Mutating a minibinder against NADH-quinone oxidoreductase subunit C

The target, subunit C from Thermofilum: MEAREVLRSLEAEGVLSGLRQLRPRRWSAAVEPGNIRRLAERMGSLKAHFSALTCIDLGDRFELIYHFDLEGELVNVSTLVPKALPALPSIADIHPPADFYEREVAEMFGVKFEGAPRSGRLLLPEDWPPGEYPLRRW

The starting binder, 70 residues long: MREALYAVNVALLNDVPGATFARAVDVPTGNGPDPSDADLEAAKQRVIAQARDVEYDVSDVEVRVRRLRN

In silico complex, binder last:
């Protein structure tokens, strides 16, 4: 089955929105925060690999981009969270590599990943001031 | 350890005022406590490339760095 057909099906189900091909083998879409676990489960059943999580500070909100590899097609799925209450469900139980990326984003931007299997300091020194998130814009 | 952790912050060239792309990166330090200018510049270029890979236009002159780990 072509990746286009699979991704269009996810869009038709309401899992994704705004699906477009940026260039050969590279796709962009959006997901609502309430559908993130459903997206992760569908990608797992399609045998896609989670490859990275990117967080971007847009001022009043964060954009989080979930990067998947679906049979050699790169799929970037974006979601937005308010900076005032930045929380998303964890997907580390479905895609174990996401654990490291979620912990990095939490530590550096202050996004909470609900249900995450691990917490605590990953990269910053133990005496880093609490509530200071060094990759937020400065 | 022969690396230092740096925040590298790149200004986005988009319609959202003050938006930034930032990553924490390890930068080689060699024998000293501080990285060379060349290694810092290489780290900046890697972060610029990462921003472009997620389809953001970025400044190549408004790039700031801050050491995170001693």
């Amino acid at each position: 089955m072509e990746a286009r057909e699979v991704l269009r099906s996810l869009e038709a189900e309401g899992v994704l929105s705004g699906l477009r091909q940026l260039r050969p083998r590279r796709w962009s879409a959006a997901v609502e925060p309430g559908n993130i676990r459903r997206l992760a489960e569908r990608m797992g059943s399609l045998k896609a690999h989670f490859s990275a999580l990117t967080c971007i500070d847009l001022g009043d909100r964060f954009e989080l981009i979930y990067h998947f590899d679906l049979e050699g097609e790169l799929v970037n799925v974006s979601t937005l969270v308010p900076k005032a209450l930045p929380a998303l469900p964890s997907i580390a139980d479905i895609h174990p590599p996401a654990d490291f990326y979620e912990r990095e984003v939490a530590e550096m931007f202050g996004v909470k990943f609900e249900g995450a299997p691990r917490s605590g300091r990953l990269l910053l020194p133990e005496d880093w001031p609490p509530g200071e998130y060094p990759l937020r814009r400065w | 350890m022969r690396e230092a952790l740096y925040a590298v912050n790149v200004a986005l060239l988009n319609d959202v005022p003050g938006a930034t792309f930032a990553r924490a990166v390890d930068v080689p330090t060699g024998n000293g406590p501080d990285p060379s200018d060349a290694d810092l510049e290489a780290a900046k270029q890697r972060v610029i490339a990462q921003a472009r890979d997620v389809e953001y236009d970025v400044s190549d002159v408004e790039v700031r760095v801050r050491r995170l780990r001693n």

The site spans a target sheet carrying Thr54, Ile56 and Asp57, a helix bearing Met108, and a loop region from Leu123 to Trp138. Target Arg23, Arg26 and Glu63 add charge to the sheet. All structures and binding outcomes here are computed, not measured. Each candidate is made from, and compared with, the best design so far, called the incumbent.

Q: Binder Pro17 hydrogen-bonds through its backbone to target Arg137, while binder Arg69 bonds to the backbone of target Leu123 and rests on Pro125. What does P17E/R69L do?

A: Predicted affinity falls. Glu17 keeps the backbone bond, but Leu69 only grazes the target loop, and binder Leu5, Ala7 and Leu68 lose contacts. Leucine's inability to replace arginine's hydrogen bond may contribute.

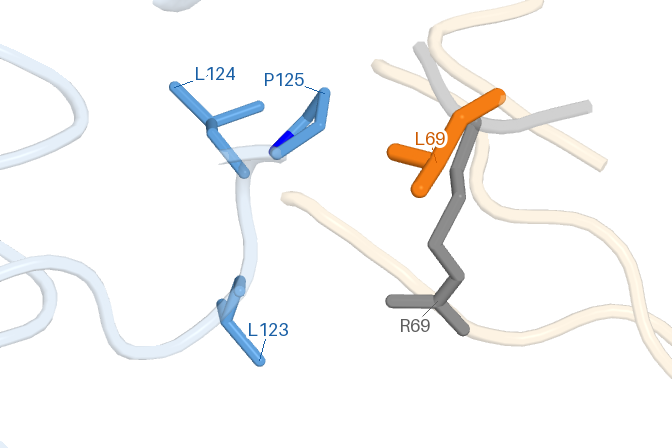
R69L beside target Leu123, Leu124 and Pro125, with the old side chain gray, the new one orange and target residues blue. The close-ups each come from a single predicted structure, whose polar contacts are dashed; the text follows the consensus of the predictions, so the two can differ.

Q: Binder Asn9 lies against target Trp138, and binder Ala22 against target Leu135. How does N9E/A22H fare?

A: It ranks far lower. The binder cannot be placed reliably, so there are no contacts to interpret. A bulky, polar histidine may fit poorly against the leucine.

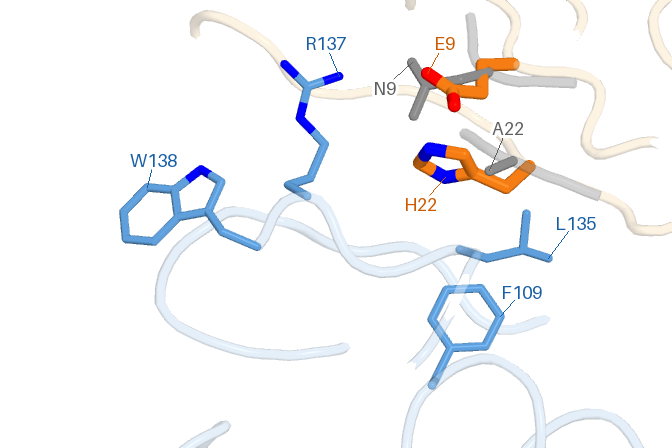
N9E/A22H with target Phe109, Leu135, Arg137 and Trp138.

Q: What about A22V/D53S, which changes the same alanine on target Leu135 and the aspartate that pairs with target Arg26?

A: The modelled interface deteriorates sharply. Val22 reaches target Trp138 as well as Leu135, while Ser53 gives up the salt bridge and merely brushes target Asn76. Crowding, the lost charge pair or both could be responsible.

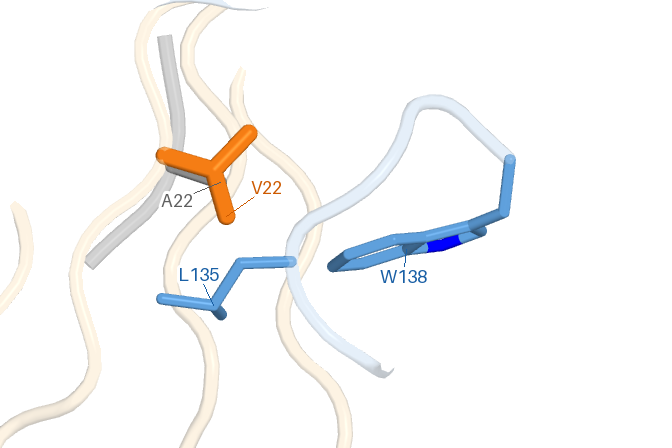
A22V with target Leu135 and Trp138.

Q: Binder Leu12 skims target Ile56, and binder Phe21 sits on target Thr54 and Ile56. What follows from L12F/F21M?

A: Predicted affinity is essentially unchanged, and the incumbent stays. Phe12 finds no lasting partner, while Met21 covers the same residues as phenylalanine, suggesting that a flexible hydrophobic chain can stand in for the ring.

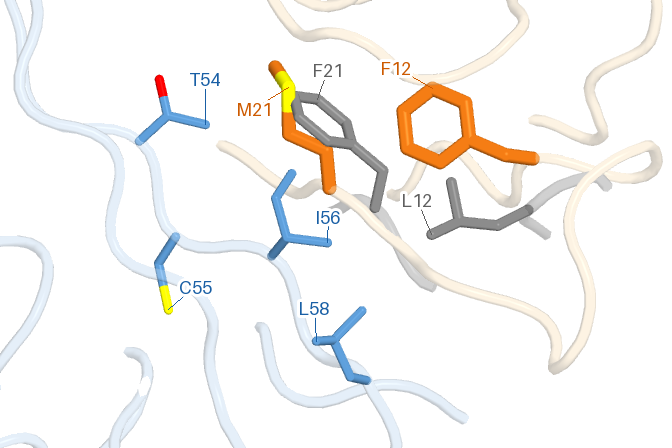
L12F/F21M with target Thr54, Cys55, Ile56 and Leu58.

Q: Binder Thr20 pairs backbones with target Asp57 and touches Arg137; binder Tyr56 leans on target Ile56 and hydrogen-bonds to Glu63. What does T20V/Y56R bring?

A: Predicted affinity rises, and this candidate becomes the incumbent. Val20 retains threonine's contacts. Arg56 still lies on target Ile56 and now forms a salt bridge with Glu63, although binder Asp53 loses its bridge to target Arg26. The new charge pair and valine's preference for strands may both help.

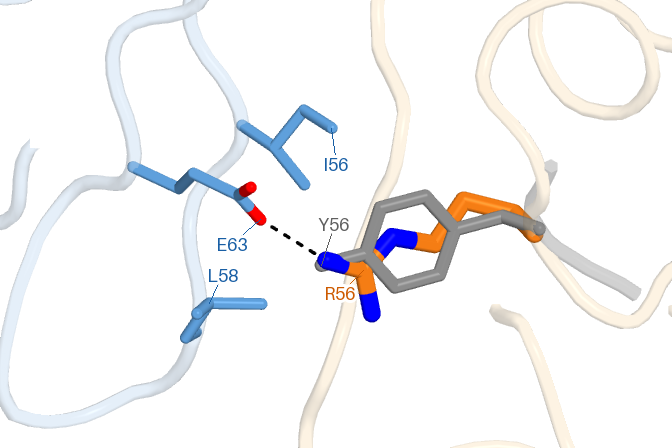
Y56R with target Ile56, Leu58 and Glu63.

Q: With binder Val20 against target Asp57 and Arg137, and binder Ala22 on target Leu135, how does V20R/A22L compare?

A: It is predicted to bind much more weakly. Arg20 preserves the backbone pairing but puts a positive charge beside target Arg137. Leu22 touches target Leu135 and Trp138, as valine did. Position 22 may have little room, though it has not been changed alone.

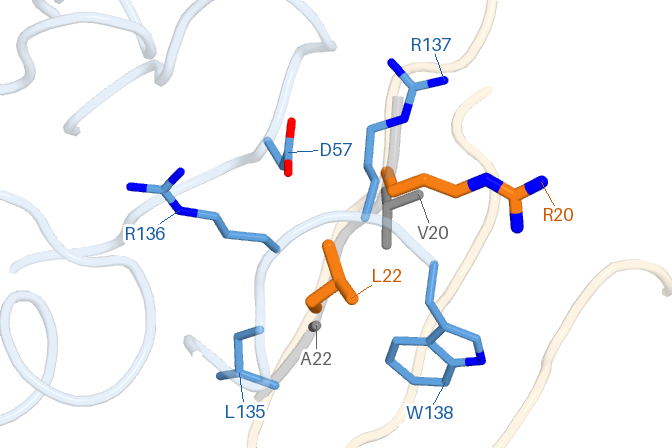
V20R/A22L with target Asp57, Leu135, Arg136, Arg137 and Trp138.

Q: The binder's own Arg23 lightly contacts target Glu104 and Leu135, while its Arg56 engages target Ile56 and Glu63. What happens with R23Q/R56Q?

A: Predicted affinity falls steeply. Both glutamines make only glancing contact. Binder Glu55 leaves target Leu22 and Arg23 and ends up near the like-charged target Glu63. Binder Arg56 plausibly balances the charges in this region.

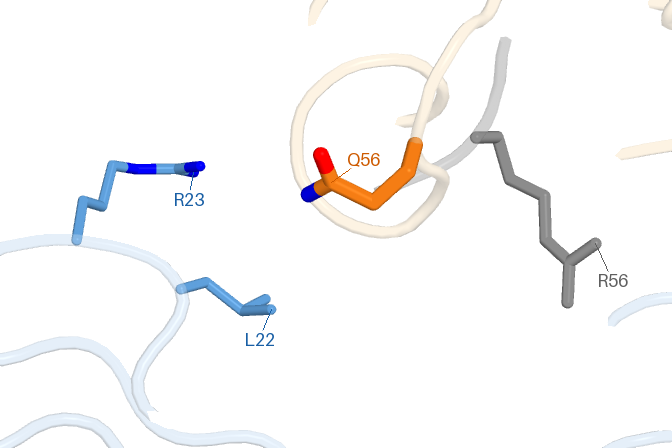
R56Q with target Leu22 and Arg23, the old binder overlaid on the new pose.

Q: Binder Ala11 has no stable partner, and binder Asp53 now makes a backbone hydrogen bond to target Arg26. Where does A11K/D53E rank?

A: It ranks higher, and both mutations are carried forward. Lys11 lies against target Trp138, and Glu53 restores the salt bridge to target Arg26. Binder Glu62 also meets the tryptophan, and binder Asn9 bonds to the backbone of target Pro134 and Arg136. Longer reach may help at either mutated position.

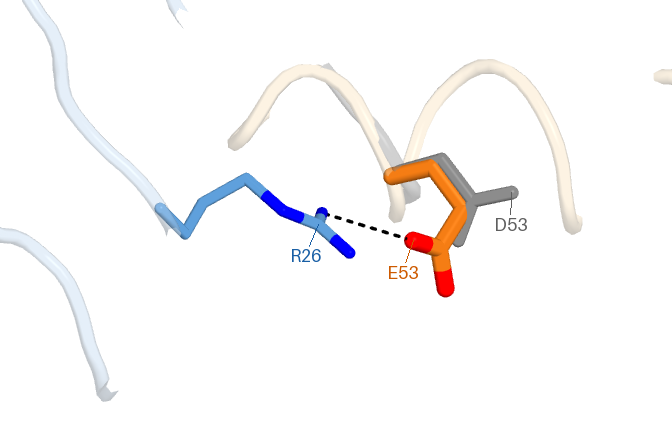
D53E with target Arg26.

Q: Binder Arg66 rests on target Trp128 and pairs with Glu132, while binder Arg69 bonds to the backbone of target Leu123. What is the effect of R66E/R69E?

A: The pair is expected to reduce affinity. Glu66 bridges to target Arg137 instead, Glu69 scarcely reaches target Trp128, and binder Asn9 and Gly18 lose their hydrogen bonds to the loop. The new bridge apparently does not repay these losses.

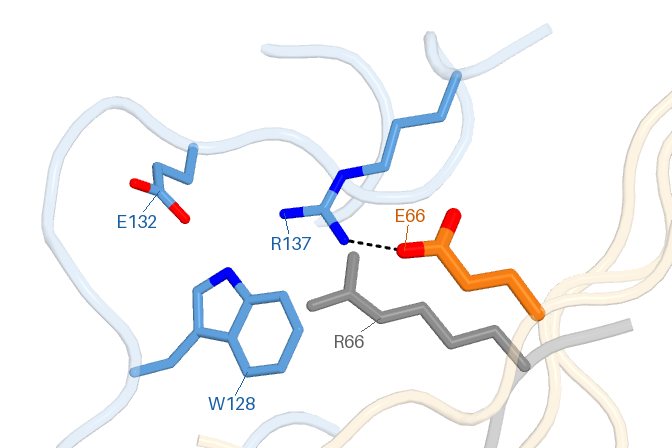
R66E with target Trp128, Glu132 and Arg137.

Q: Binder Ala24 touches target Met108, and binder Arg64 lies on target Trp138. What comes of A24D/R64E?

A: This candidate ranks far lower, with no dependable binding arrangement. Burying a carboxylate against methionine is probably costly, and glutamate may be a poor substitute for arginine beside an aromatic ring.

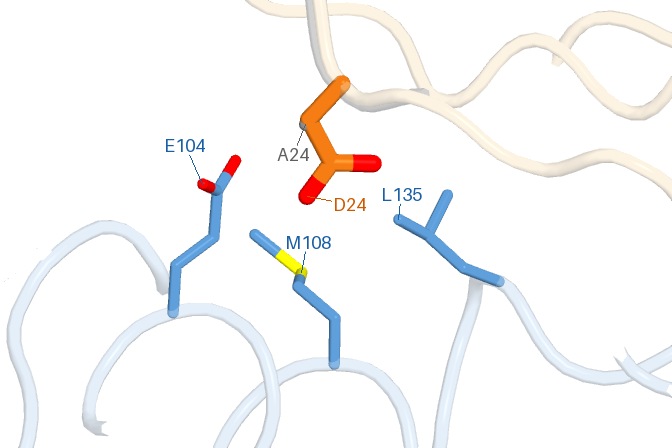
A24D with target Glu104, Met108 and Leu135, the variant overlaid on the incumbent's pose.

Q: Binder Glu55 contacts target Leu22 and pairs with target Arg23. What if it changes along with the arginine on target Trp138, in E55S/R64F?

A: The modelled interface deteriorates greatly. Neither new residue holds a contact, binder Lys11 leaves the tryptophan, and binder Asn9 loses its hydrogen bonds. Losses on both the sheet and the loop probably add up.

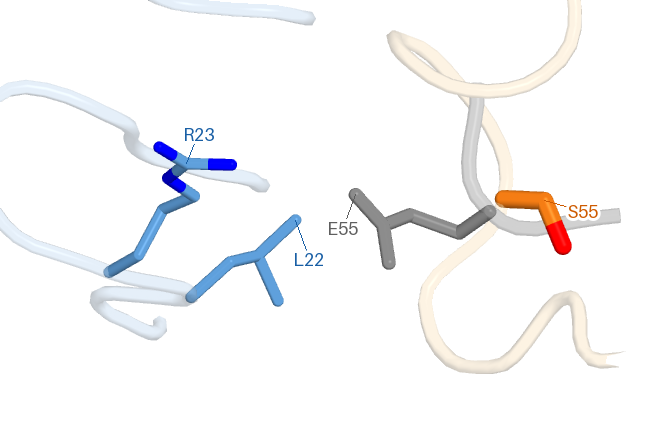
E55S with target Leu22 and Arg23.

Q: Binder Ala7 grazes target Pro134 and Leu135, and binder Phe21 covers target Thr54 and Ile56. How does A7K/F21V do?

A: Much weaker binding is predicted, and no trustworthy pose emerges. Valine may be too short for a patch that phenylalanine and methionine both cover, or lysine may crowd the target loop.

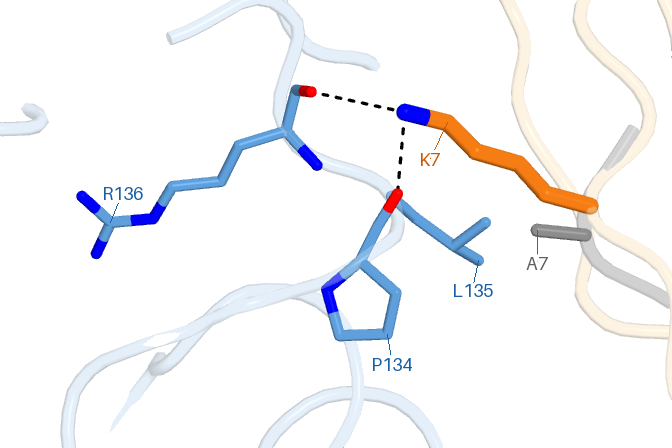
A7K with target Pro134, Leu135 and Arg136.

Q: And D26E/R64V, where binder Asp26 has no regular partner and binder Arg64 meets target Trp138?

A: Predicted affinity falls a long way. Neither replacement engages the target consistently, and binder Asn9 and Lys11 also come off the tryptophan. This suggests that Arg64 supports a cluster of contacts around that ring.

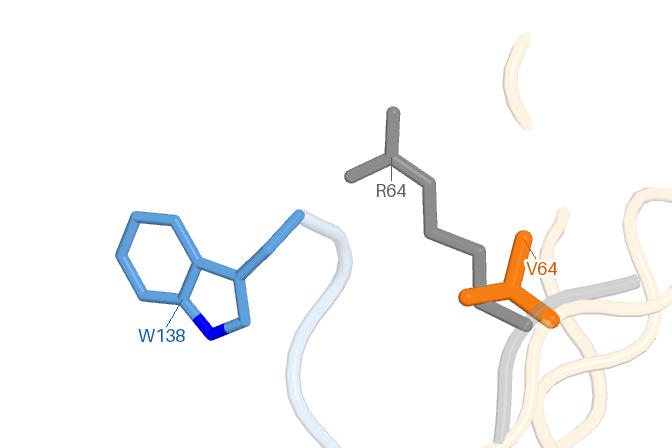
R64V with target Trp138.

Q: Binder Pro17 sits just within reach of target Leu58 and Arg137, and binder Glu53 pairs with target Arg26. What does P17G/E53P yield?

A: It ranks far below the incumbent, and its placement is uncertain. Proline removes the charge and may disrupt the binder's helix, while glycine could loosen its loop.

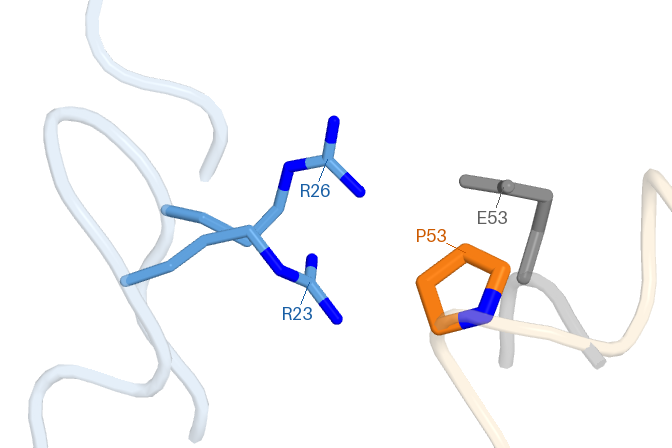
E53P with target Arg23 and Arg26, the variant overlaid on the incumbent's pose.

Q: R64E/R69Q replaces the binder arginines that contact target Trp138 and the Leu123 backbone. What results?

A: The modelled interface deteriorates. Glu64 holds no contact, Gln69 only brushes target Trp128, and binder Asn9 loses its grip on the loop, all plausible contributors. The decline is milder than with A24D/R64E, hinting that Asp24 did harm there.

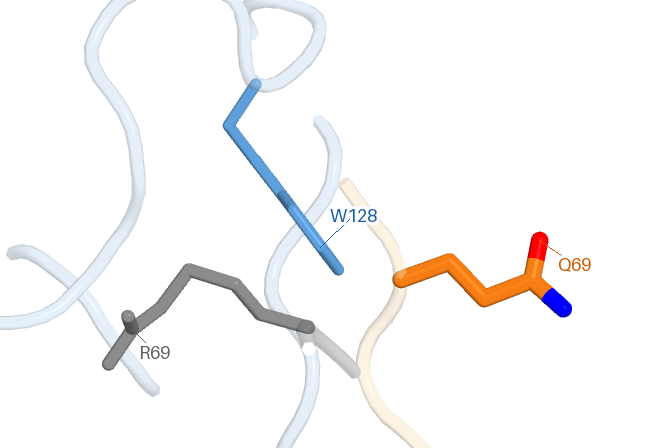
R69Q with target Trp128, the old binder overlaid on the new pose.

Q: Binder Ala24 meets target Met108, and binder Glu62 meets target Trp138. How does A24V/E62L turn out?

A: It is expected to reduce affinity greatly. Val24 keeps target Met108 and adds Leu135, and Leu62 stays on the tryptophan, so the contacts do not explain the result. Tight space at position 24 is one possibility.

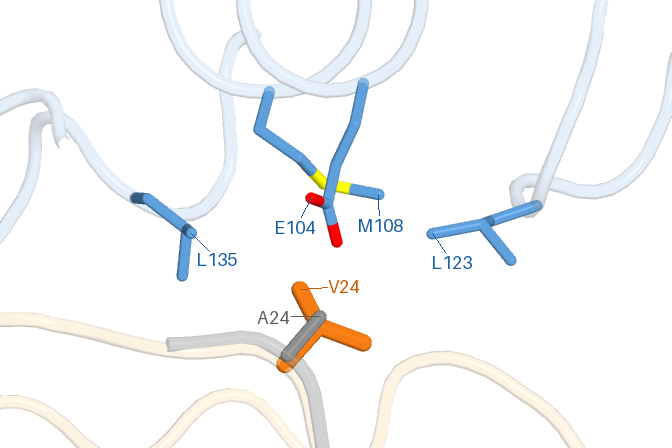
A24V with target Glu104, Met108, Leu123 and Leu135.

The best design overall carries A11K/T20V/D53E/Y56R, ranks far higher than the start and has a confidently predicted interface: MREALYAVNVKLLNDVPGAVFARAVDVPTGNGPDPSDADLEAAKQRVIAQAREVERDVSDVEVRVRRLRN

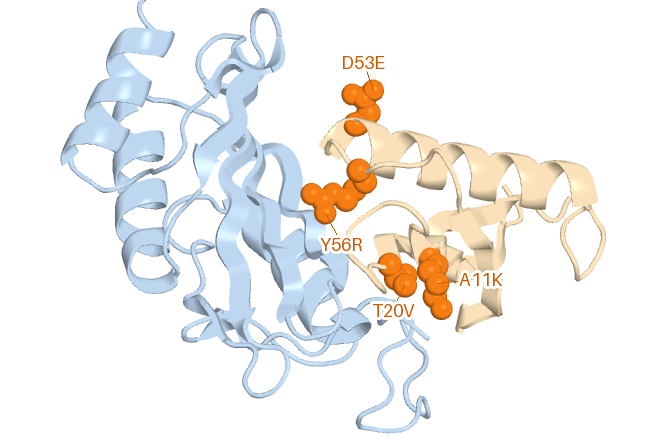
The final complex, with the target pale blue, the binder pale orange and the A11K/T20V/D53E/Y56R side chains as orange spheres.

On the target's sheet, the predictions favor backbone pairing between binder position 20 and target Asp57, with phenylalanine or methionine at binder position 21 over target Thr54 and Ile56. Complementary charges surround this patch: binder Glu53, Glu55 and Arg56 face target Arg26, Arg23 and Glu63, respectively.

On the loop, they favor binder Asn9, Lys11, Glu62 and Arg64 around target Trp138, binder Arg66 beside target Glu132, and binder Arg69 on the backbone of target Leu123. Binder Leu68, never varied, supplies hydrophobic contact with target Met108, Leu124, Trp128 and Pro134.

Because the mutations came in pairs, preferences at single positions remain inferences. Within that limit, the predictions favor keeping alanine at binder positions 22 and 24, and avoiding a short side chain at 21, proline at 53 and the loss of arginine at 56, 64, 66 or 69.